The target is a DUF6455 domain-containing protein from Paracoccaceae.

Target sequence: MTCHPPKPLGDATTHYWLVQDMARAAGVDLAAEVESGNLTTENWSNMVQRCRGCAWERDGGCSRWMAAQETDDPIDVPSLCENVETFAKLRMPAAE

Starting antibody Fv, each chain numbered sequentially: VH: QVQLQQPGAELVKPGASVKLSCKASGYTHTYDYDHWVKQRPGHGLEWIGEIDPGDGYTNYNEKIQKKATLTADKSSSTAFMQLSSLTSEDSAVYYCARLEFIDPEIVWGAGTTVTVSS VL: DILLTQSPAILSVSPGERVSFSCRASQSVYKALHWYQQRTNGSPRLLIKYANLLASGIPSRFSGSGSGTDFTLSINSVESEDIANYYCQQMRYEPSTFGSGTKLEIK

Backbone model:
């Protein structure tokens, strides 16, 4: 059993780009979701804040996982991502 | 297009402080991050720090002596950087740059030339 | 700190030639690398964001490639207005850092 000290939040801009990169991997266009009303800019900012607290990325885990993806097809967001539920919701068909 | 307005020049004495402004005009987003960058003559670009004007989060370049304090006034769409305890090594052009969420886009101001001279 | 090494320091080419700028990071920054143009007496202008995405309003003759540690900015047919300094910036690790720049000159 390992006890770690509290982790400070990650950098805002770093995690902004990580959220964008995960969205691309998941086949989600966040700007388009805002335009269509499926996402507010406040929701987007909250996604970045959740990502800033991500333990998976502390050692570059999310970044390495995304760099290892070799397909252009949308892929399922791993459960390790703090935004997994949000991406799942955004991938559902619109107008439902 | 967002435009960032910075005063062109500031002349200050050694040991003094100066507060630099960066005002956004045109369309602005509620969720933008502001960055500040220093450029000395004959030197490259040096990142100073960032601020999230939504919650006041700041992040500074810890590698250099901290001279800057970043603040933002969201209601006026203006970011500020206060530089303290100025020396001749602080004479530089100081840029603000704004990361806009939507496009995304990084827009730069024209820079403020700070001259520290007795 | 992540050191970004840009080479060469000066590129001198004829109009219409293809030119490439190199930026090498001291450790992987994944795709979090941006390219800027700065003309004399101007402010930096974003050209390429996140390694290979063309920034808004930038001519299609500009392109970016690479990931990890090795990145390239290319101009496929250089024009006289492209005379400037070109910088790379990484935004993966605090502090964000810039390369020392490559100056483009037209013969």
């Amino acid at each position: 059993m390992t006890c770690h000290p509290p982790k400070p939040l990650g950098d805002a801009t770093t995690h902004y780009w990580l959220v964008q990169d995960m969205a691309r991997a998941a086949g989600v266009d966040l700007a388009a979701e805002v335009e269509s009303g499926n996402l507010t800019t406040e929701n987007w900012s909250n996604m970045v804040q959740r990502c800033r607290g991500c333990a998976w990325e502390r050692d570059g885990g999310c970044s390495r996982w995304m760099a290892a993806q070799e397909t252009d097809d949308p892929i399922d967001v791993p459960s390790l991502c703090e935004n997994v539920e949000t991406f799942a919701k955004l991938r559902m068909p619109a107008a439902e | 297009q967002v435009q960032l307005q910075q005063p062109g020049a500031e002349l200050v004495k050694p040991g003094a402080s100066v507060k630099l402004s960066c005002k956004a005009s045109g369309y602005t987003h509620t969720y933008d991050y502001d960055h500040w960058v220093k450029q000395r003559p004959g030197h490259g670009l040096e990142w100073i720090g960032e601020i999230d004007p939504g919650d006041g989060y700041t992040n500074y370049n810890e590698k250099i002596q901290k001279k800057a304090t970043l603040t933002a006034d969201k209601s006026s769409s203006t970011a500020f950087m206060q530089l303290s305890s100025l020396t001749s090594e602080d004479s530089a052009v100081y840029y603000c740059a704004r990361l806009e969420f939507i496009d995304p886009e990084i827009v730069w101001g024209a820079g403020t030339t700070v001259t520290v001279s007795s | 700190d992540i050191l970004l090494t840009q080479s060469p320091a000066i590129l001198s080419v004829s109009p219409g030639e293809r030119v490439s700028f190199s930026c090498r990071a001291s450790q992987s920054v994944y795709k979090a690398l941006h390219w800027y143009q700065q003309r004399t007496n101007g402010s930096p202008r974003l050209l390429i964001k996140y390694a290979n995405l063309l920034a808004s309003g930038i001519p299609s003759r500009f392109s970016g490639s690479g990931s990890g540690t090795d990145f390239t900015l290319s101009i496929n047919s250089v024009e006289s207005e492209d005379i400037a300094n070109y910088y790379c910036q990484q935004m993966r690790y605090e502090p964000s850092t810039f390369g020392s720049g490559t100056k483009l000159e037209i013969k």

All structures and changes in binding described here were predicted by computation, and none was measured.

## Round 1: positions 55 and 101

Heavy-chain D55G and F101Y together were predicted to be strongly deleterious. D55 had only grazed target Q49 and R52, whereas F101 had nestled among target Y16, W44, S45 and V48. The variant could not be placed reliably, so the contacts singled out neither swap.

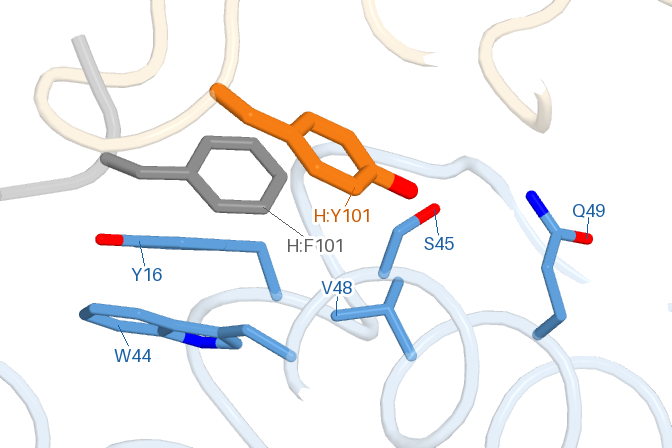
Heavy-chain F101Y near target Y16, W44, S45 and V48, with the old side chain gray, the new one orange and target residues blue. Each close-up shows one of several predicted models, with close polar atoms joined by dashes; a bond that most other predictions lack is treated as absent in the text.

## Round 2: positions 57 and 99

Pairing heavy-chain Y57F with L99Y was also predicted to be strongly deleterious. Y57 had rested against target A12 and R52, and L99 against T13, Y16 and W17. A tyrosine may have crowded the latter site, but no dependable model emerged to show it.

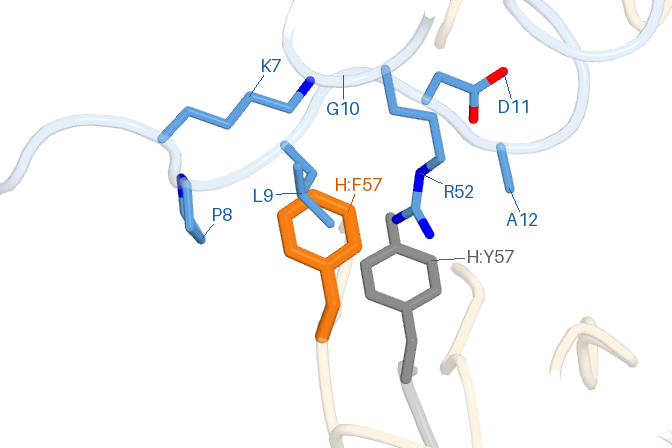
Heavy-chain Y57F near target D11, A12 and R52.

## Round 3: positions 31 and 93

Heavy-chain Y31R with light-chain Y93R was predicted to be deleterious. The heavy-chain tyrosine had covered target T41, E42 and S45, while arginine held only S45, adding a hydrogen bond there. Light-chain position 93 stayed peripheral. A flat ring may suit that helix better, though hydrogen bonds to target D11 and S63 also disappeared elsewhere.

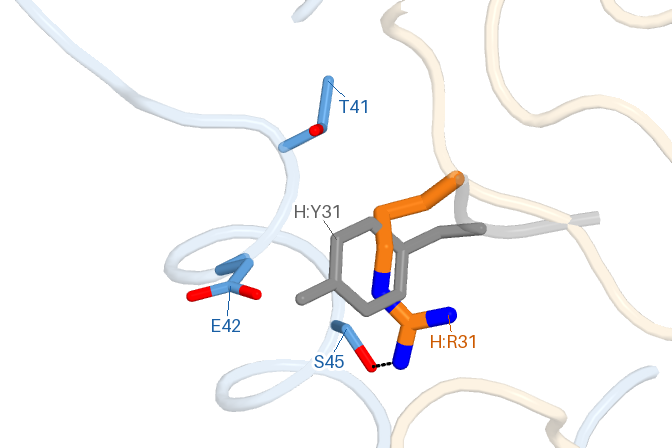
Heavy-chain Y31R beside target T41, E42 and S45.

## Round 4: positions 59 and 101

The combination of heavy-chain N59D and F101Y was predicted to be deleterious. N59's hydrogen bond to target D11 gave way to two neighboring negative charges, a plausible cost. Y101 gained hydrogen bonds to the backbone of target W44 and S45 but lost V48.

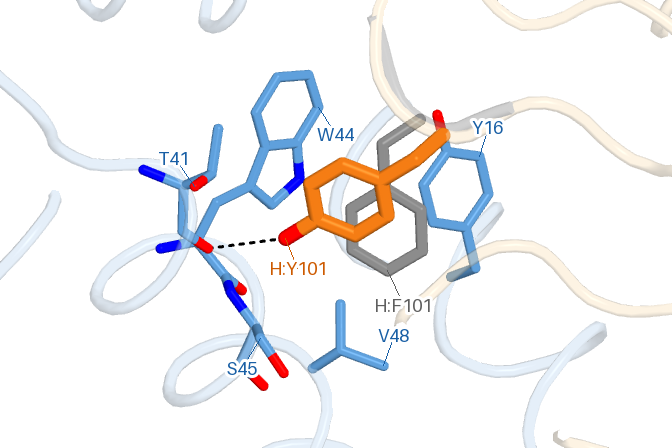
Heavy-chain F101Y among target Y16, W44, S45 and V48.

## Round 5: position 92

Alone, light-chain R92N was predicted to be strongly deleterious. The arginine had formed a salt bridge with target E57 and hydrogen bonds with S63 and, through backbone, T14. The new binding mode was uncertain, but asparagine has neither the charge nor the reach to reproduce that bridge.

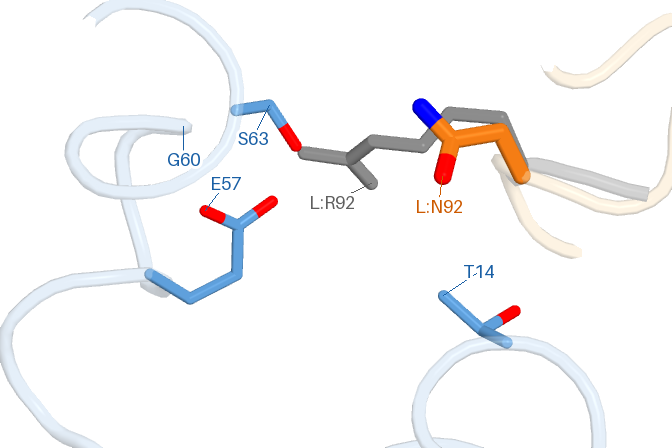
Light-chain R92N laid onto the earlier pose, near target T14, E57 and S63.

## Round 6: position 57

Heavy-chain Y57N was predicted to be deleterious. The ring had lain against target A12 and R52, whereas asparagine only brushed L9, Q49 and R52. Heavy-chain N59 also lost its bond to target D11. New contacts from heavy-chain Y33 and E50 apparently could not replace the aromatic surface.

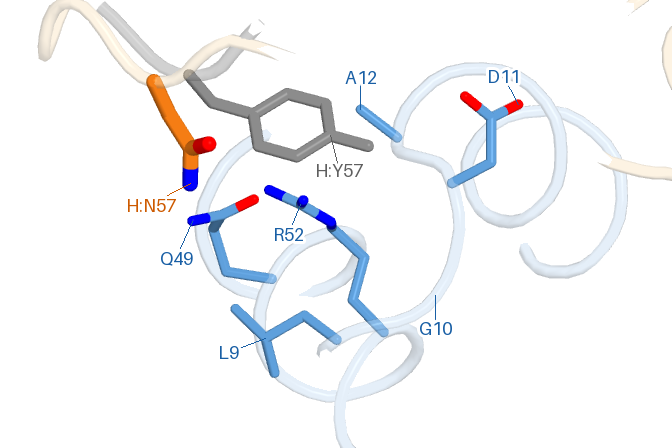
Heavy-chain Y57N near target L9, A12, Q49 and R52.

## Round 7: position 101

The single swap heavy-chain F101V was predicted to be deleterious. Valine kept only target V48, giving up W44, S45 and Y16, including the backbone hydrogen bond to Y16. The antibody shifted, and heavy-chain Y31 left target T41 and E42. Valine was probably too short to span the site.

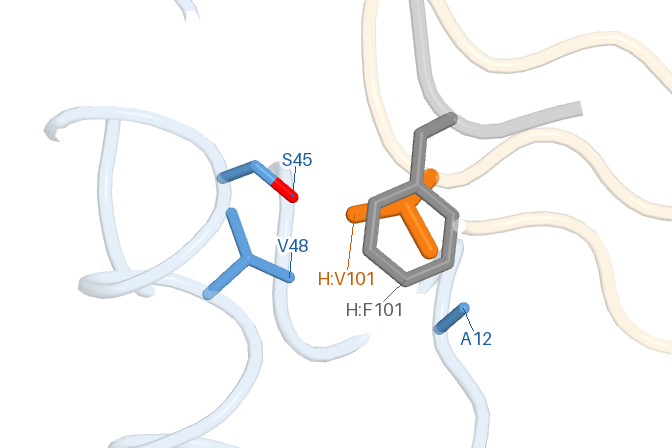
Heavy-chain F101V near target A12, S45 and V48, with the old binder laid onto the new pose.

## Round 8: position 101

At the same site, heavy-chain F101L was predicted to be strongly deleterious. Leucine touched only target Y16, without the backbone bond, and hydrogen bonds to target D11 and D21 vanished elsewhere. Hydrophobicity alone seemed insufficient, although the contacts did not settle why leucine fared worse than valine.

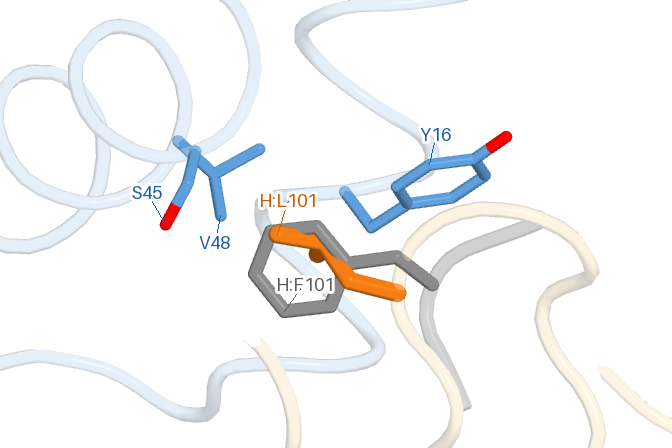
Heavy-chain F101L near target Y16, S45 and V48, with the old binder laid onto the new pose.

## Round 9: position 52

Heavy-chain D52Y was predicted to be beneficial and became the current lead. Aspartate had skimmed target Q49, and tyrosine made only light contact with A12, S45, Q49 and R52. The gain may have come through its neighbors: heavy-chain D55 now formed a salt bridge with target R52, and heavy-chain Y57 hydrogen-bonded to target D11. Two backbone bonds from the light chain to target T14 were lost.

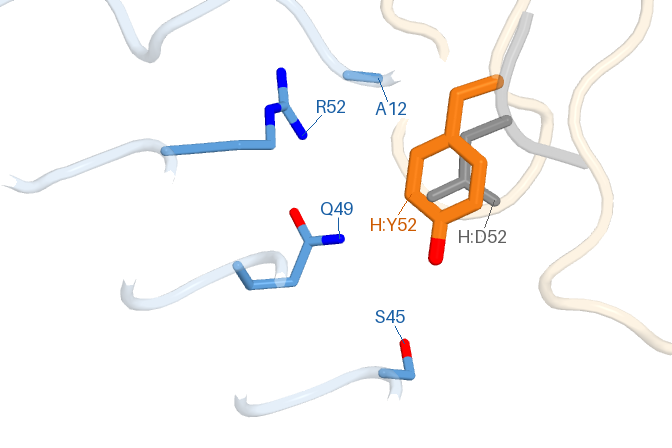
Heavy-chain D52Y among target A12, S45, Q49 and R52.

## Round 10: positions 50 and 101

Against this lead, heavy-chain E50D with F101L was predicted to be deleterious. The shorter acid remained near negatively charged target D11 and lost one of two hydrogen bonds to T13. Leucine retained most of the ring's contacts this time and reached target T41, but missed V48. Heavy-chain Y57 also let go of target D11 and A12.

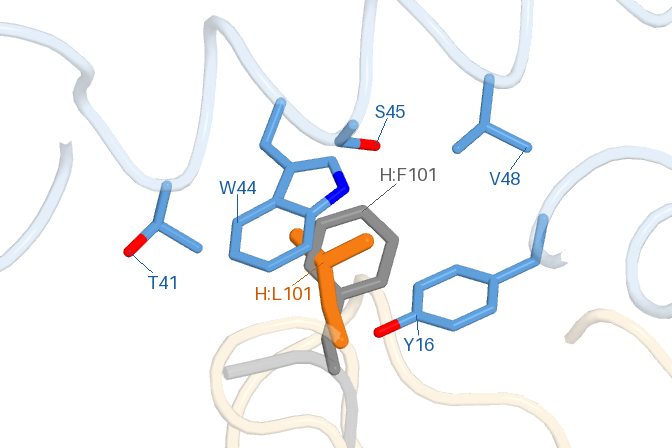
Heavy-chain F101L among target Y16, T41, W44, S45 and V48.

## Round 11: positions 33 and 30

Heavy-chain Y33I plus light-chain Y30L was predicted to be beneficial, and both entered the current lead. Isoleucine kept target A12 but dropped T13 and Y16. Leucine kept target A67 and traded S63, including a hydrogen bond, for D21 and M66. A hydrophobic fit against M66 and A67 may have helped, but neither swap could be credited separately.

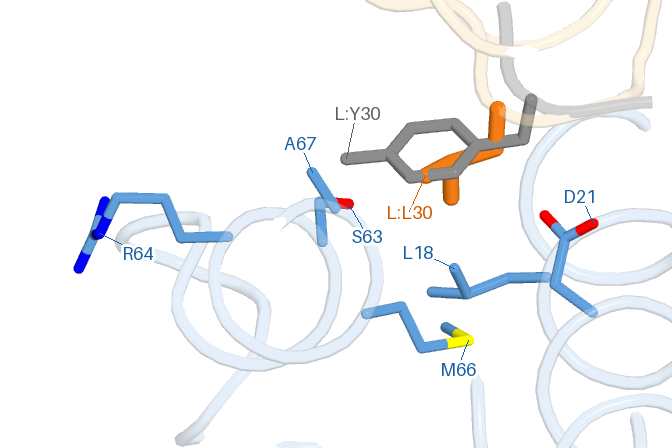
Light-chain Y30L near target D21, S63, M66 and A67.

## Round 12: positions 104 and 34

Together, heavy-chain P104Y and light-chain H34K were predicted to be neutral, leaving the lead unchanged. Tyrosine extended proline's footprint on target Y16 and W17 to target Q20, L30, A31 and W44, hydrogen-bonding to Q20. Lysine, like histidine, leaned on target W17. Losses elsewhere, or the cost of confining a charge, may have offset the added surface.

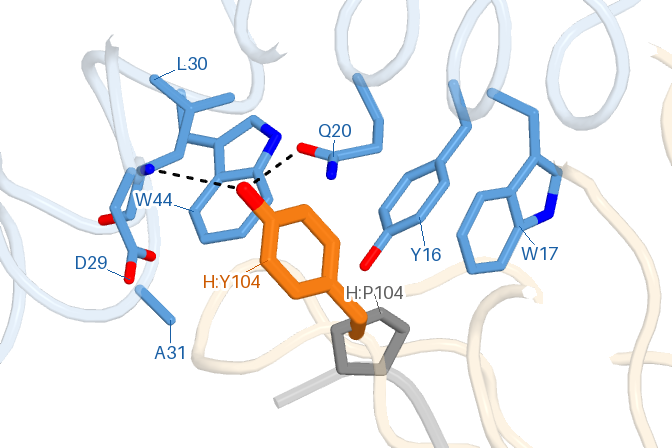
Heavy-chain P104Y near target Y16, W17, Q20, L30, A31 and W44.

## Round 13: positions 50 and 104

Heavy-chain E50L with P104M was likewise predicted to be neutral and was not kept. Leucine removed an acid from beside target D11 but forfeited both hydrogen bonds to T13. Methionine preserved target Y16 and W17 and added Q20. Relief of repulsion may have balanced the lost bonds, which included heavy-chain N59's to target D11.

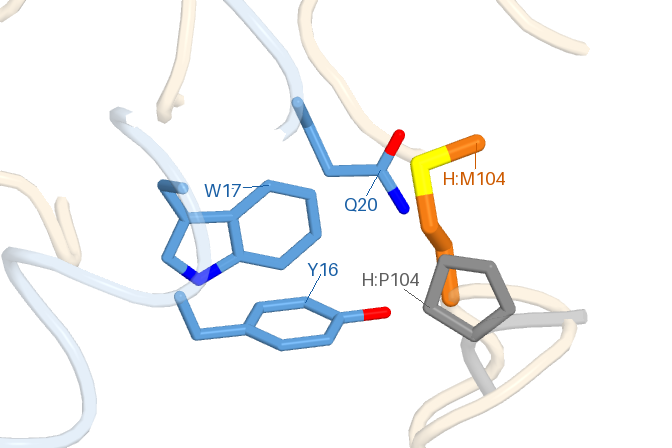
Heavy-chain P104M beside target Y16, W17 and Q20.

## Round 14: position 91

Light-chain M91S was predicted to be strongly deleterious. Methionine had fitted against target T13 and W17, which serine could scarcely reach, and light-chain contacts with target Q20 and R24 slipped as well. The small polar side chain probably left a gap beside the tryptophan.

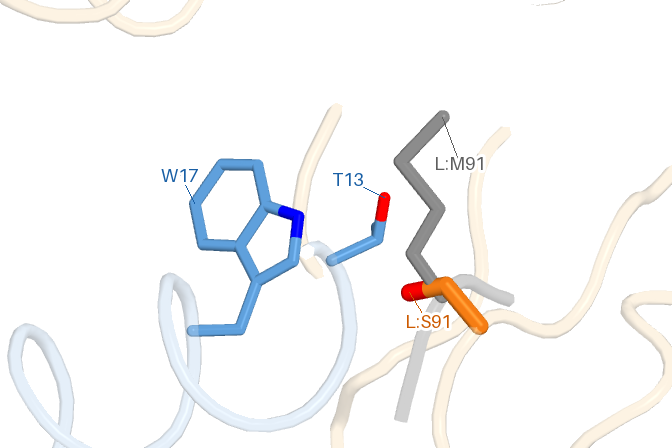
Light-chain M91S beside target T13 and W17.

## Round 15: positions 99 and 92

Combining heavy-chain L99G with light-chain R92S was predicted to be strongly deleterious. Glycine removed the side chain lying against target Y16 and W17, and serine replaced the arginine that engaged target L18, E57 and S63. No trustworthy complex resulted, though the outcome echoed the earlier loss of that arginine.

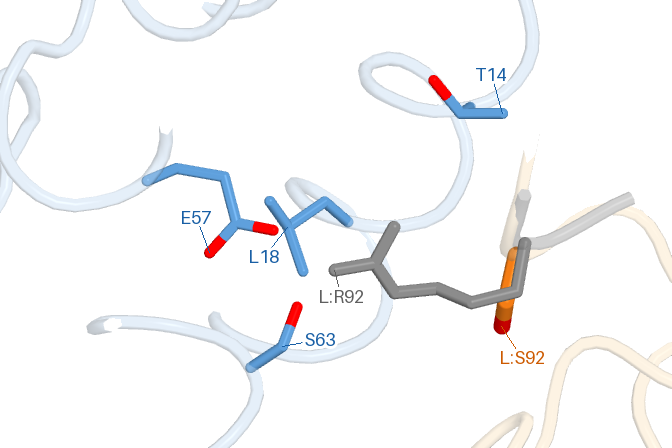
Light-chain R92S laid onto the earlier pose, near target T14, L18, E57 and S63.

## Round 16: positions 101 and 31

Heavy-chain F101M with light-chain K31R was predicted to be neutral, so the lead stood. Methionine lost the backbone bond to target Y16 but still touched Y16, W44, S45 and V48, perhaps because it is long and flexible. Arginine, like lysine, lay against target R24, now with the positive charges close together.

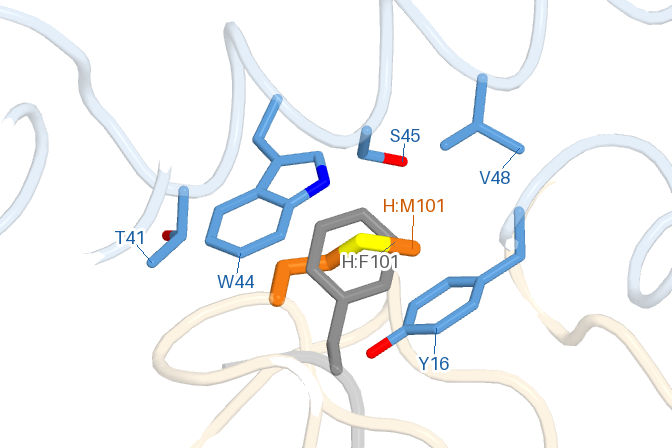
Heavy-chain F101M among target Y16, W44, S45 and V48.

## Round 17: positions 103 and 31

Heavy-chain D103T with light-chain K31R was predicted to be beneficial, and both were carried forward. Aspartate had just grazed target A31, and threonine made no lasting contact. Arginine again sat against target R24 despite their like charges. These contacts did not explain the gain, and neither swap was tried alone.

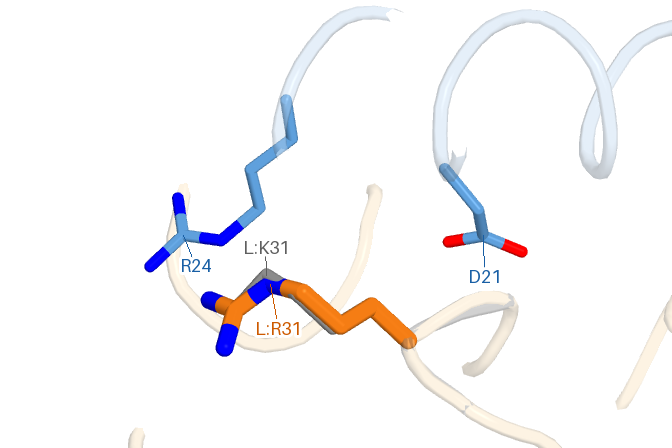
Light-chain K31R near target D21 and R24.

## What this target wants

The best design carried heavy-chain Y33I, D52Y and D103T with light-chain Y30L and K31R. It had a confidently modelled interface and was predicted to bind far better than the start.

Final sequence: VH: QVQLQQPGAELVKPGASVKLSCKASGYTHTYDIDHWVKQRPGHGLEWIGEIYPGDGYTNYNEKIQKKATLTADKSSSTAFMQLSSLTSEDSAVYYCARLEFITPEIVWGAGTTVTVSS VL: DILLTQSPAILSVSPGERVSFSCRASQSVLRALHWYQQRTNGSPRLLIKYANLLASGIPSRFSGSGSGTDFTLSINSVESEDIANYYCQQMRYEPSTFGSGTKLEIK

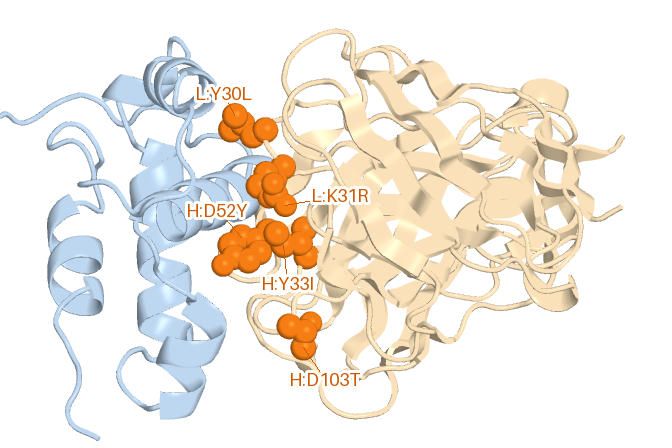
The final complex, with the target pale blue, the binder pale orange and side chains changed from the start as orange spheres.

The predictions favor hydrophobic cover for target Y16 and W17, supplied by heavy-chain L99 and P104 and light-chain M91. Heavy-chain position 101 needs a side chain that spans target Y16 to V48: phenylalanine, or possibly methionine. Light-chain R92 supplies a long positive side chain for target E57.

Around target D11, A12 and R52, the models favor tyrosines at heavy-chain 52 and 57, supported by D55's salt bridge and N59's hydrogen bond. With less certainty, they favor a ring at heavy-chain 31 and aliphatic residues at heavy-chain 33 and light-chain 30.

They argue against small polar residues at light-chain 91 or 92 and heavy-chain 57, against valine or leucine at heavy-chain 101, and tentatively against another acid beside target D11. Larger side chains at heavy-chain 104 added contacts but, in the pairs tried, no predicted benefit.